A glycine, the residue with no side chain, leaves an open spot on a helix of Hsp70-Hsp90 organizing protein 1 from the grass family, Poaceae. Around it lie polar, acidic and nonpolar side chains, and together with a nearby loop they form the site approached by this nanobody.

Target sequence: MPHYSNRSFCHLKIGAARDALVDANACISLQPDWPKAYYRKGAALMSLKEYKEARNAFMEGLKLDPSNLDIQNAYGEAEEAMIKNHSTGQSVEPLE

Starting nanobody: EVQLVESGGGLVQAGGSLRLSCVASGITLSKFRNAWYRQPPGNERDWVATIIYSLPLYADSVKGRFTVSRDNAKNTLYLQMNSLEPEDTATYYCWDFKADIWGQGTLVTVSS

The predicted pose of the binder on its target:
Amino acid sequence: MPHYSNRSFCHLKIGAARDALVDANACISLQPDWPKAYYRKGAALMSLKEYKEARNAFMEGLKLDPSNLDIQNAYGEAEEAMIKNHSTGQSVEPLE
Amino acid sequence: EVQLVESGGGLVQAGGSLRLSCVASGITLSKFRNAWYRQPPGNERDWVATIIYSLPLYADSVKGRFTVSRDNAKNTLYLQMNSLEPEDTATYYCWDFKADIWGQGTLVTVSS
């Protein structure tokens, strides 16, 4: 596991999320065929409330590993957040 | 009672088609994630297809031949199976992420 990928889980604040995003992008540059790097990128983007970009990152991970349940779930959460935030701004409500 | 009921299985010749249905009762199918799995005779249950909102995902062995879809108005998950091969013979199960439950299964037998 690349050093940059491990830092993503340690920096889950707004500022730390930007560092995690930079780290995930660096990991992708070094290992573009590694699904976990895209998952970490998406997670960082979710923390930044950039839901469309998060969904796109998770989609790239699913192209590489379509059976990955963690990435599948994260994709669904990003899509749900996009739908809710498109209609209500910053509000994040459970899909129902 | 919360349950999923699969139907549409049967005996079909290789090259044929079947459409499986999975009707949910006691629960609204999640927009989130639903899946089809299959268990060939004497083997483990294998992943076939998943749908997440509007995104379908497929196992390599069925990609291009099978199509998963969901009709929320009918609370039903579908699996259209085309160009069936003998190795597709299995009991097919649907699964709902939120309820984490399986249906009883529907048997598909594909003869040579």

Every structure and effect described here came from computation, and none was measured. Residues are numbered sequentially along each chain, without an antibody numbering scheme.

The glycine is target G76, and the nanobody's F32 in CDR1 and Y53 in CDR2 both rested against it. In CDR2, I52, L55 and L57 covered the neighboring surface, while framework W47 met target P66 and S67. A script chose the edits, and each variant was compared with the template, meaning the best design up to that point.

The first variant carried T50Q in CDR2, and predicted binding was greatly diminished. The threonine had only grazed target Q72, and with glutamine no reliable pose emerged. There may be little room here for a longer side chain.

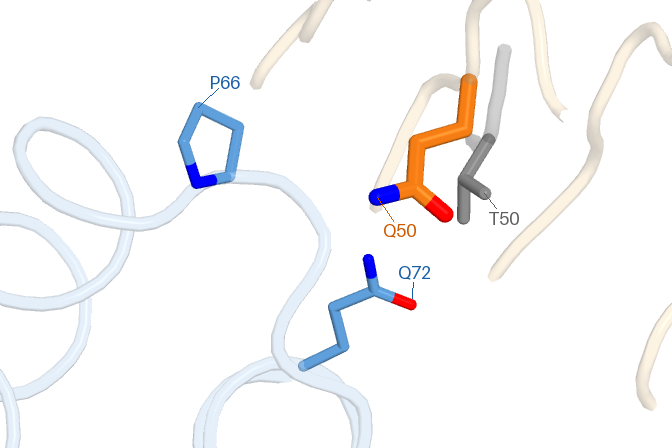
T50Q with target P66 and Q72, showing the old side chain in gray, the new one in orange and target residues in blue. Only one of the repeated predictions is pictured each time, with dashes for its possible hydrogen bonds; the discussion ignores those that don't recur across predictions.

With Y53S, the nanobody fell far short of the template in modelled binding. The tyrosine had lain across target G76, E79, E80, I83 and L95, and the serine variant could not be placed with confidence. Serine keeps a hydroxyl but gives up the ring, which probably supplied most of that packing.

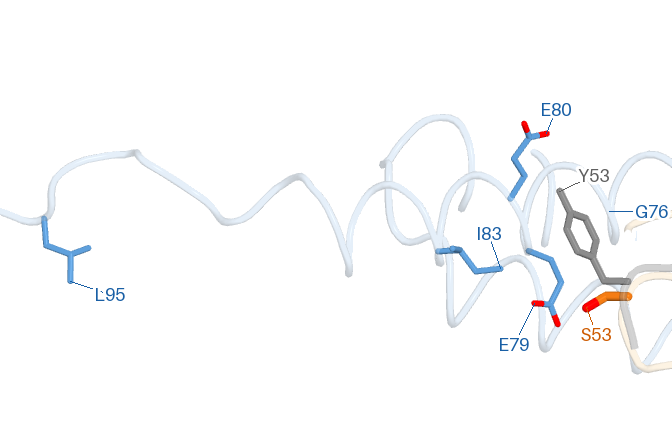
Y53S beside target G76, E79, E80, I83 and L95.

S54D, set against the template, was predicted to be worse. This CDR2 serine had no consistent target contact, whereas aspartate put a negative charge near target E79, suggesting repulsion. The nanobody's F32 also lost its contact with target E77.

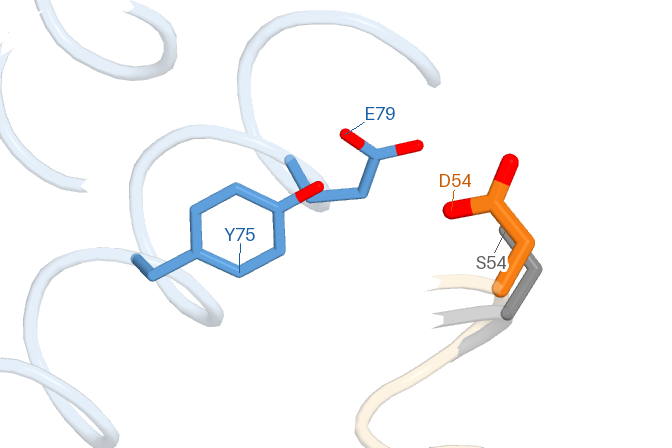
S54D with target Y75 and E79.

Next came Y53D, which sharply reduced predicted binding and left the pose uncertain. Like serine, aspartate cannot cover the surface the ring did, and it brings an acid toward target E79 and E80.

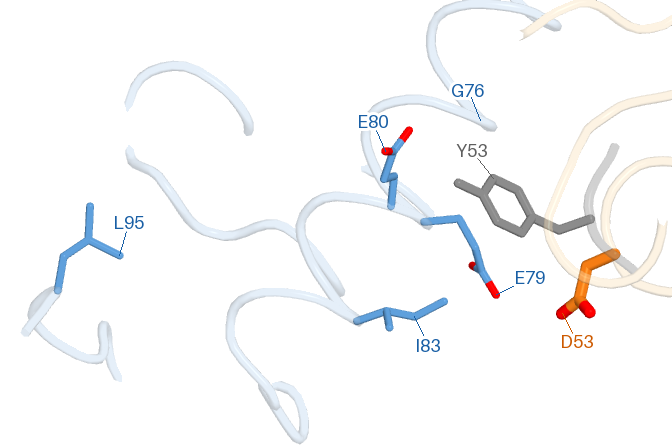
Y53D near target G76, E79, E80, I83 and L95.

The variant carrying T50H trailed the template by a wide margin in the prediction. The light touch on target Q72 gave way to no dependable pose. Histidine and glutamine are both larger than threonine, so crowding could explain both results.

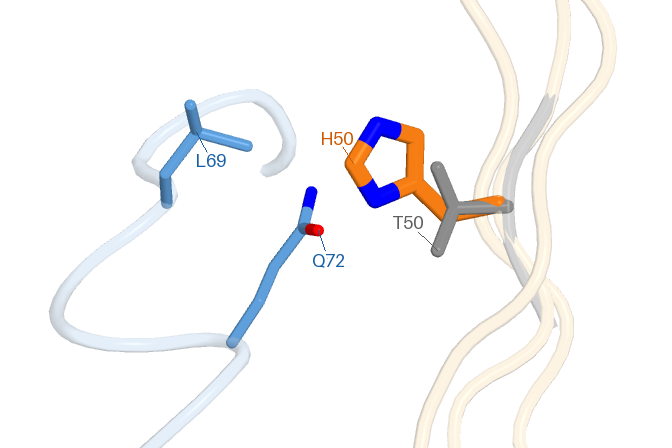
T50H laid onto the earlier design's pose, with target L69 and Q72.

For L57F, the computed result was far worse than the template. The leucine had nestled against target L62, P66 and Q72, but the phenylalanine variant found no convincing arrangement. Both are nonpolar, which points to shape as the difficulty.

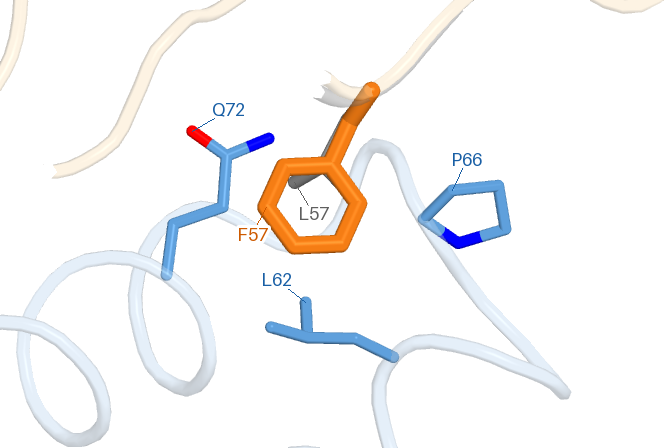
L57F laid onto the earlier design's pose, with target L62, P66 and Q72.

L55E was examined next, and expected binding dropped steeply. Leucine had leaned on target Y75, and with glutamate the complex could not be modelled reliably. A carboxylate is probably a poor substitute for hydrocarbon against that ring.

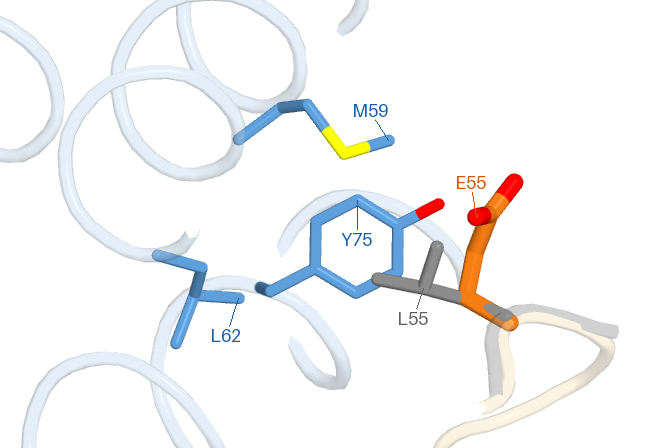
L55E laid onto the earlier design's pose, with target M59, L62 and Y75.

Carrying F97I in CDR3, the nanobody outperformed the template in predicted binding. Both the phenylalanine and the smaller, branched isoleucine only brushed target N73, so the contacts do not explain the gain. F97I became part of the template.

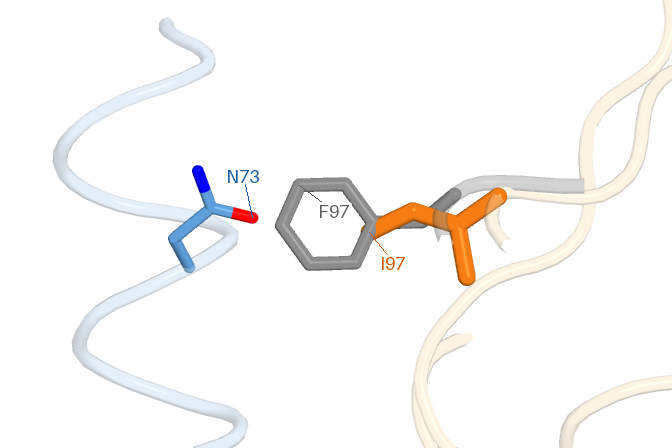
F97I beside target N73.

F32W, compared with this template, was computed to be worse. Tryptophan kept phenylalanine's packing on target N73, G76 and E77 and added a hydrogen bond to the G76 backbone. The larger ring may fit less comfortably, and an extra hydrogen bond did not guarantee a better design.

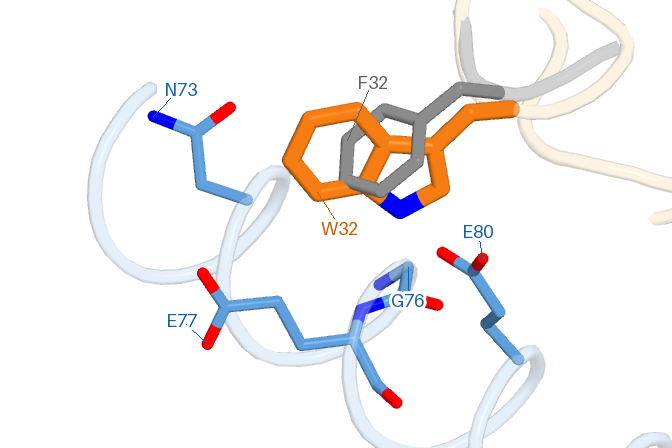
F32W with target N73, G76, E77 and E80.

The CDR1 edit R33V left predicted binding about the same. Arginine, which initially bonded to the backbone of target L69, was by now hydrogen-bonding to Q72 and N73, and valine kept only the packing on Q72. Elsewhere, the nanobody's T50 gained packing and a hydrogen bond with target Q72, L55 reached target M59, and L57 lost target P66. These shifts may have offset the missing bonds, and the edit was not kept.

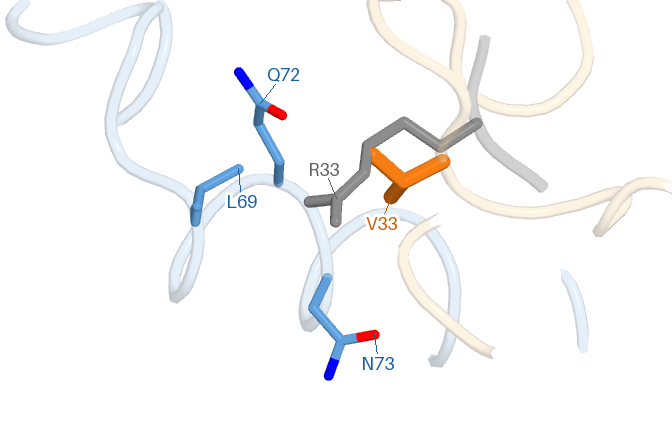
R33V with target L69, Q72 and N73.

With L57I, the nanobody underperformed the template in modelled binding. Isoleucine held on to target Q72 but lost L62 and P66. It matches leucine in size but branches closer to the backbone, which apparently cost it that reach.

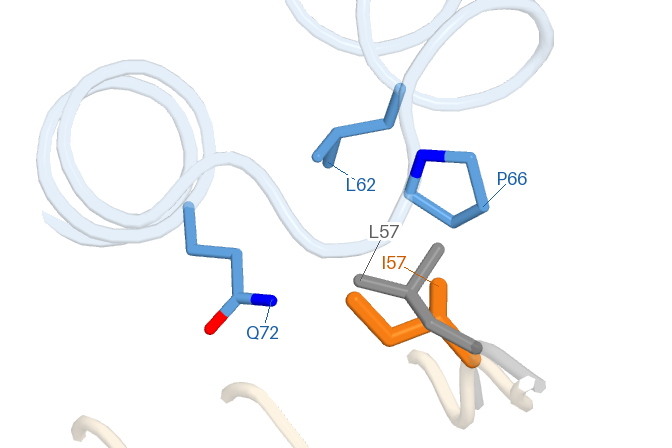
L57I near target L62, P66 and Q72.

For I52Y, the prediction was far worse than for the template. Isoleucine had been tucked against target Q72 and Y75, and tyrosine yielded no trustworthy pose. The ring was probably too bulky for that space.

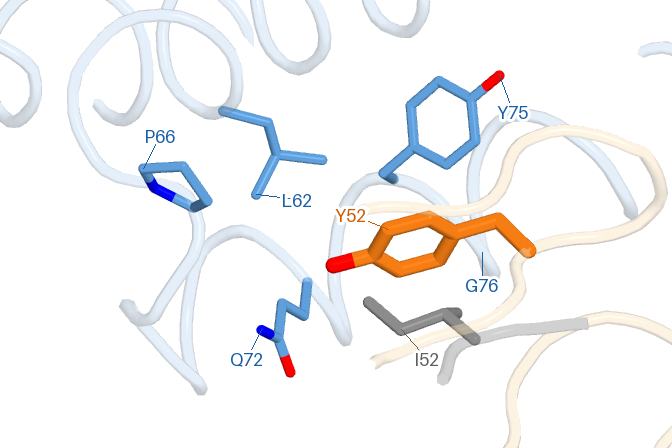
I52Y among target L62, P66, Q72, Y75 and G76.

L57F was examined again, now alongside F97I, and predicted binding was greatly diminished. Leucine's contacts with target L62, P66 and Q72 again gave way to an uncertain pose. Together with L57I, this suggests a spot that suits leucine's particular shape.

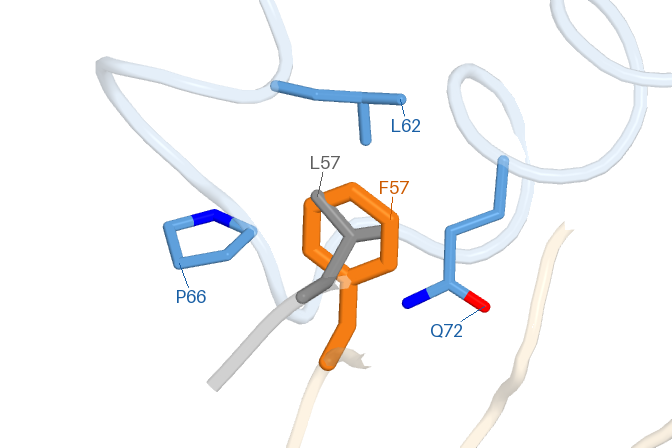
L57F with target L62, P66 and Q72.

The variant carrying K31P in CDR1 surpassed the template in computed binding. Lysine had touched target L95 in the starting design, but at this stage neither it nor proline made a lasting contact. Proline might steady the loop that holds the nanobody's F32, though the contacts offer no explanation. K31P was carried forward.

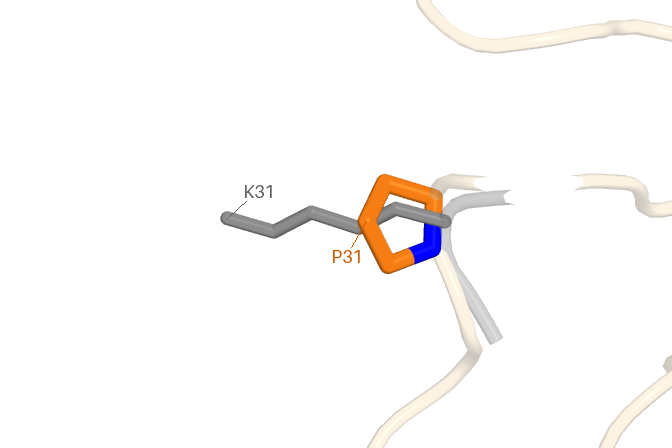
K31P, with no target residue close enough to be drawn.

R33K, set against the updated template, was predicted to be better. Lysine preserved arginine's hydrogen bonds to target Q72 and N73 and its packing on Q72. Its smaller charged tip may fit these amides more easily, but the unchanged contacts leave the reason open. R33K joined the template.

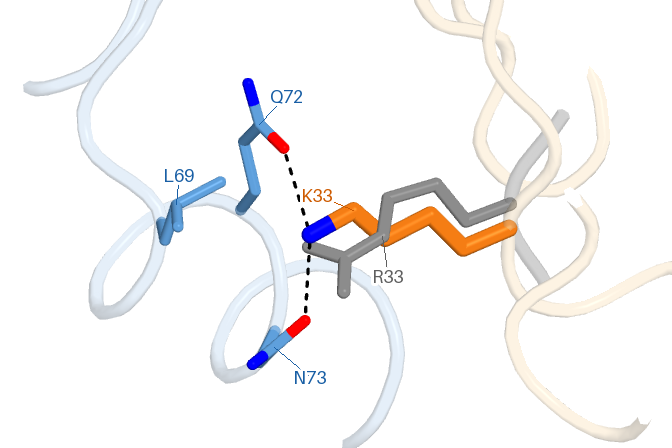
R33K with target L69, Q72 and N73.

Y53R came next, and expected binding fell sharply. Tyrosine's packing on target G76, E79, E80 and I83 was replaced by no credible pose, although arginine's charge complements the glutamates. With serine and aspartate also faring badly, the ring seems to matter more than charge.

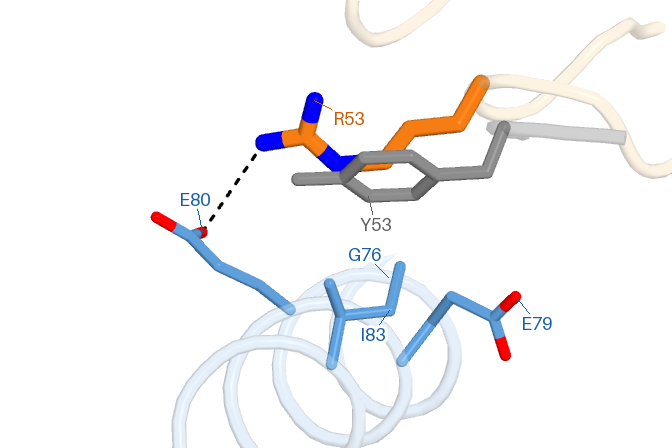
Y53R beside target G76, E79, E80 and I83.

With F32H, the nanobody lagged far behind the template in predicted binding. Histidine left phenylalanine's place against target N73, G76 and E77, instead touching and hydrogen-bonding to E80. As with tryptophan, a new polar contact apparently could not make up for phenylalanine's fit.

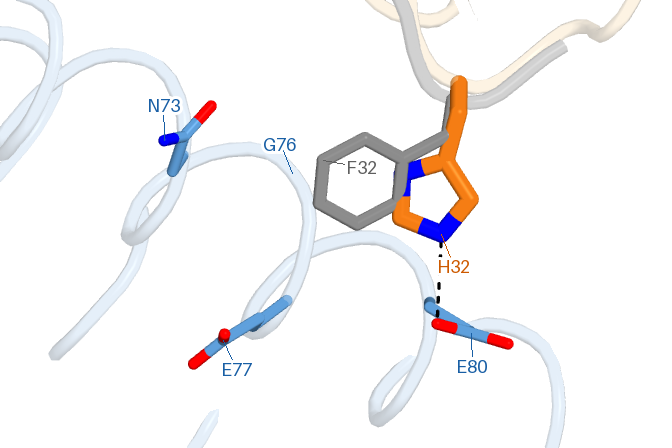
F32H with target N73, G76, E77 and E80.

For L55K, the modelled outcome was far worse than the template. Leucine had rested on target Y75, while the lysine variant had no well-defined pose. Both charges had now done poorly here, suggesting a need for a nonpolar side chain.

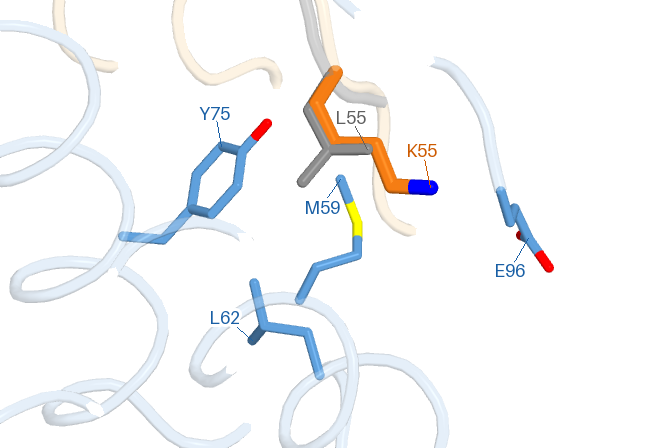
L55K near target M59, L62, Y75 and E96.

The best design overall combined F97I, K31P and R33K. Its predicted binding was far better than that of the starting nanobody, with moderate confidence in the modelled interface.

Final nanobody: EVQLVESGGGLVQAGGSLRLSCVASGITLSPFKNAWYRQPPGNERDWVATIIYSLPLYADSVKGRFTVSRDNAKNTLYLQMNSLEPEDTATYYCWDIKADIWGQGTLVTVSS

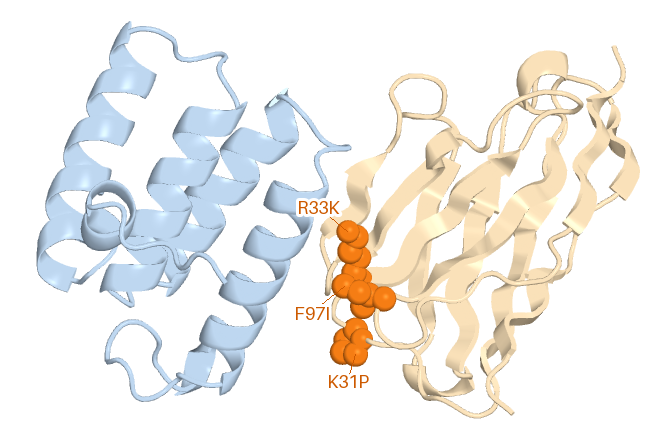
The final complex, with the target in pale blue, the nanobody in pale orange and side chains that differ from the start as orange spheres.

Against this target, the predictions favor two aromatic rings around G76: the binder's F32 over target N73 to E77, and Y53 toward target E79, E80 and I83. They also favor aliphatic side chains in CDR2, with I52 against target Q72 and Y75, L55 on Y75, and L57 reaching L62 and P66. Framework W47 covered the target's loop at both the start and the end, but was never varied.

At binder position 33, the predictions favor lysine bonding to target Q72 and N73, although valine's tie with arginine suggests those bonds are not essential. They also prefer proline at 31 and isoleucine at 97, where direct contact was minimal or absent. The changes they disfavor are added bulk at binder positions 50, 52 and 57, isoleucine at 57, either charge at 55, an acid at 54 near target E79, and trading the rings at 32 or 53 for the promise of a hydrogen bond or salt bridge.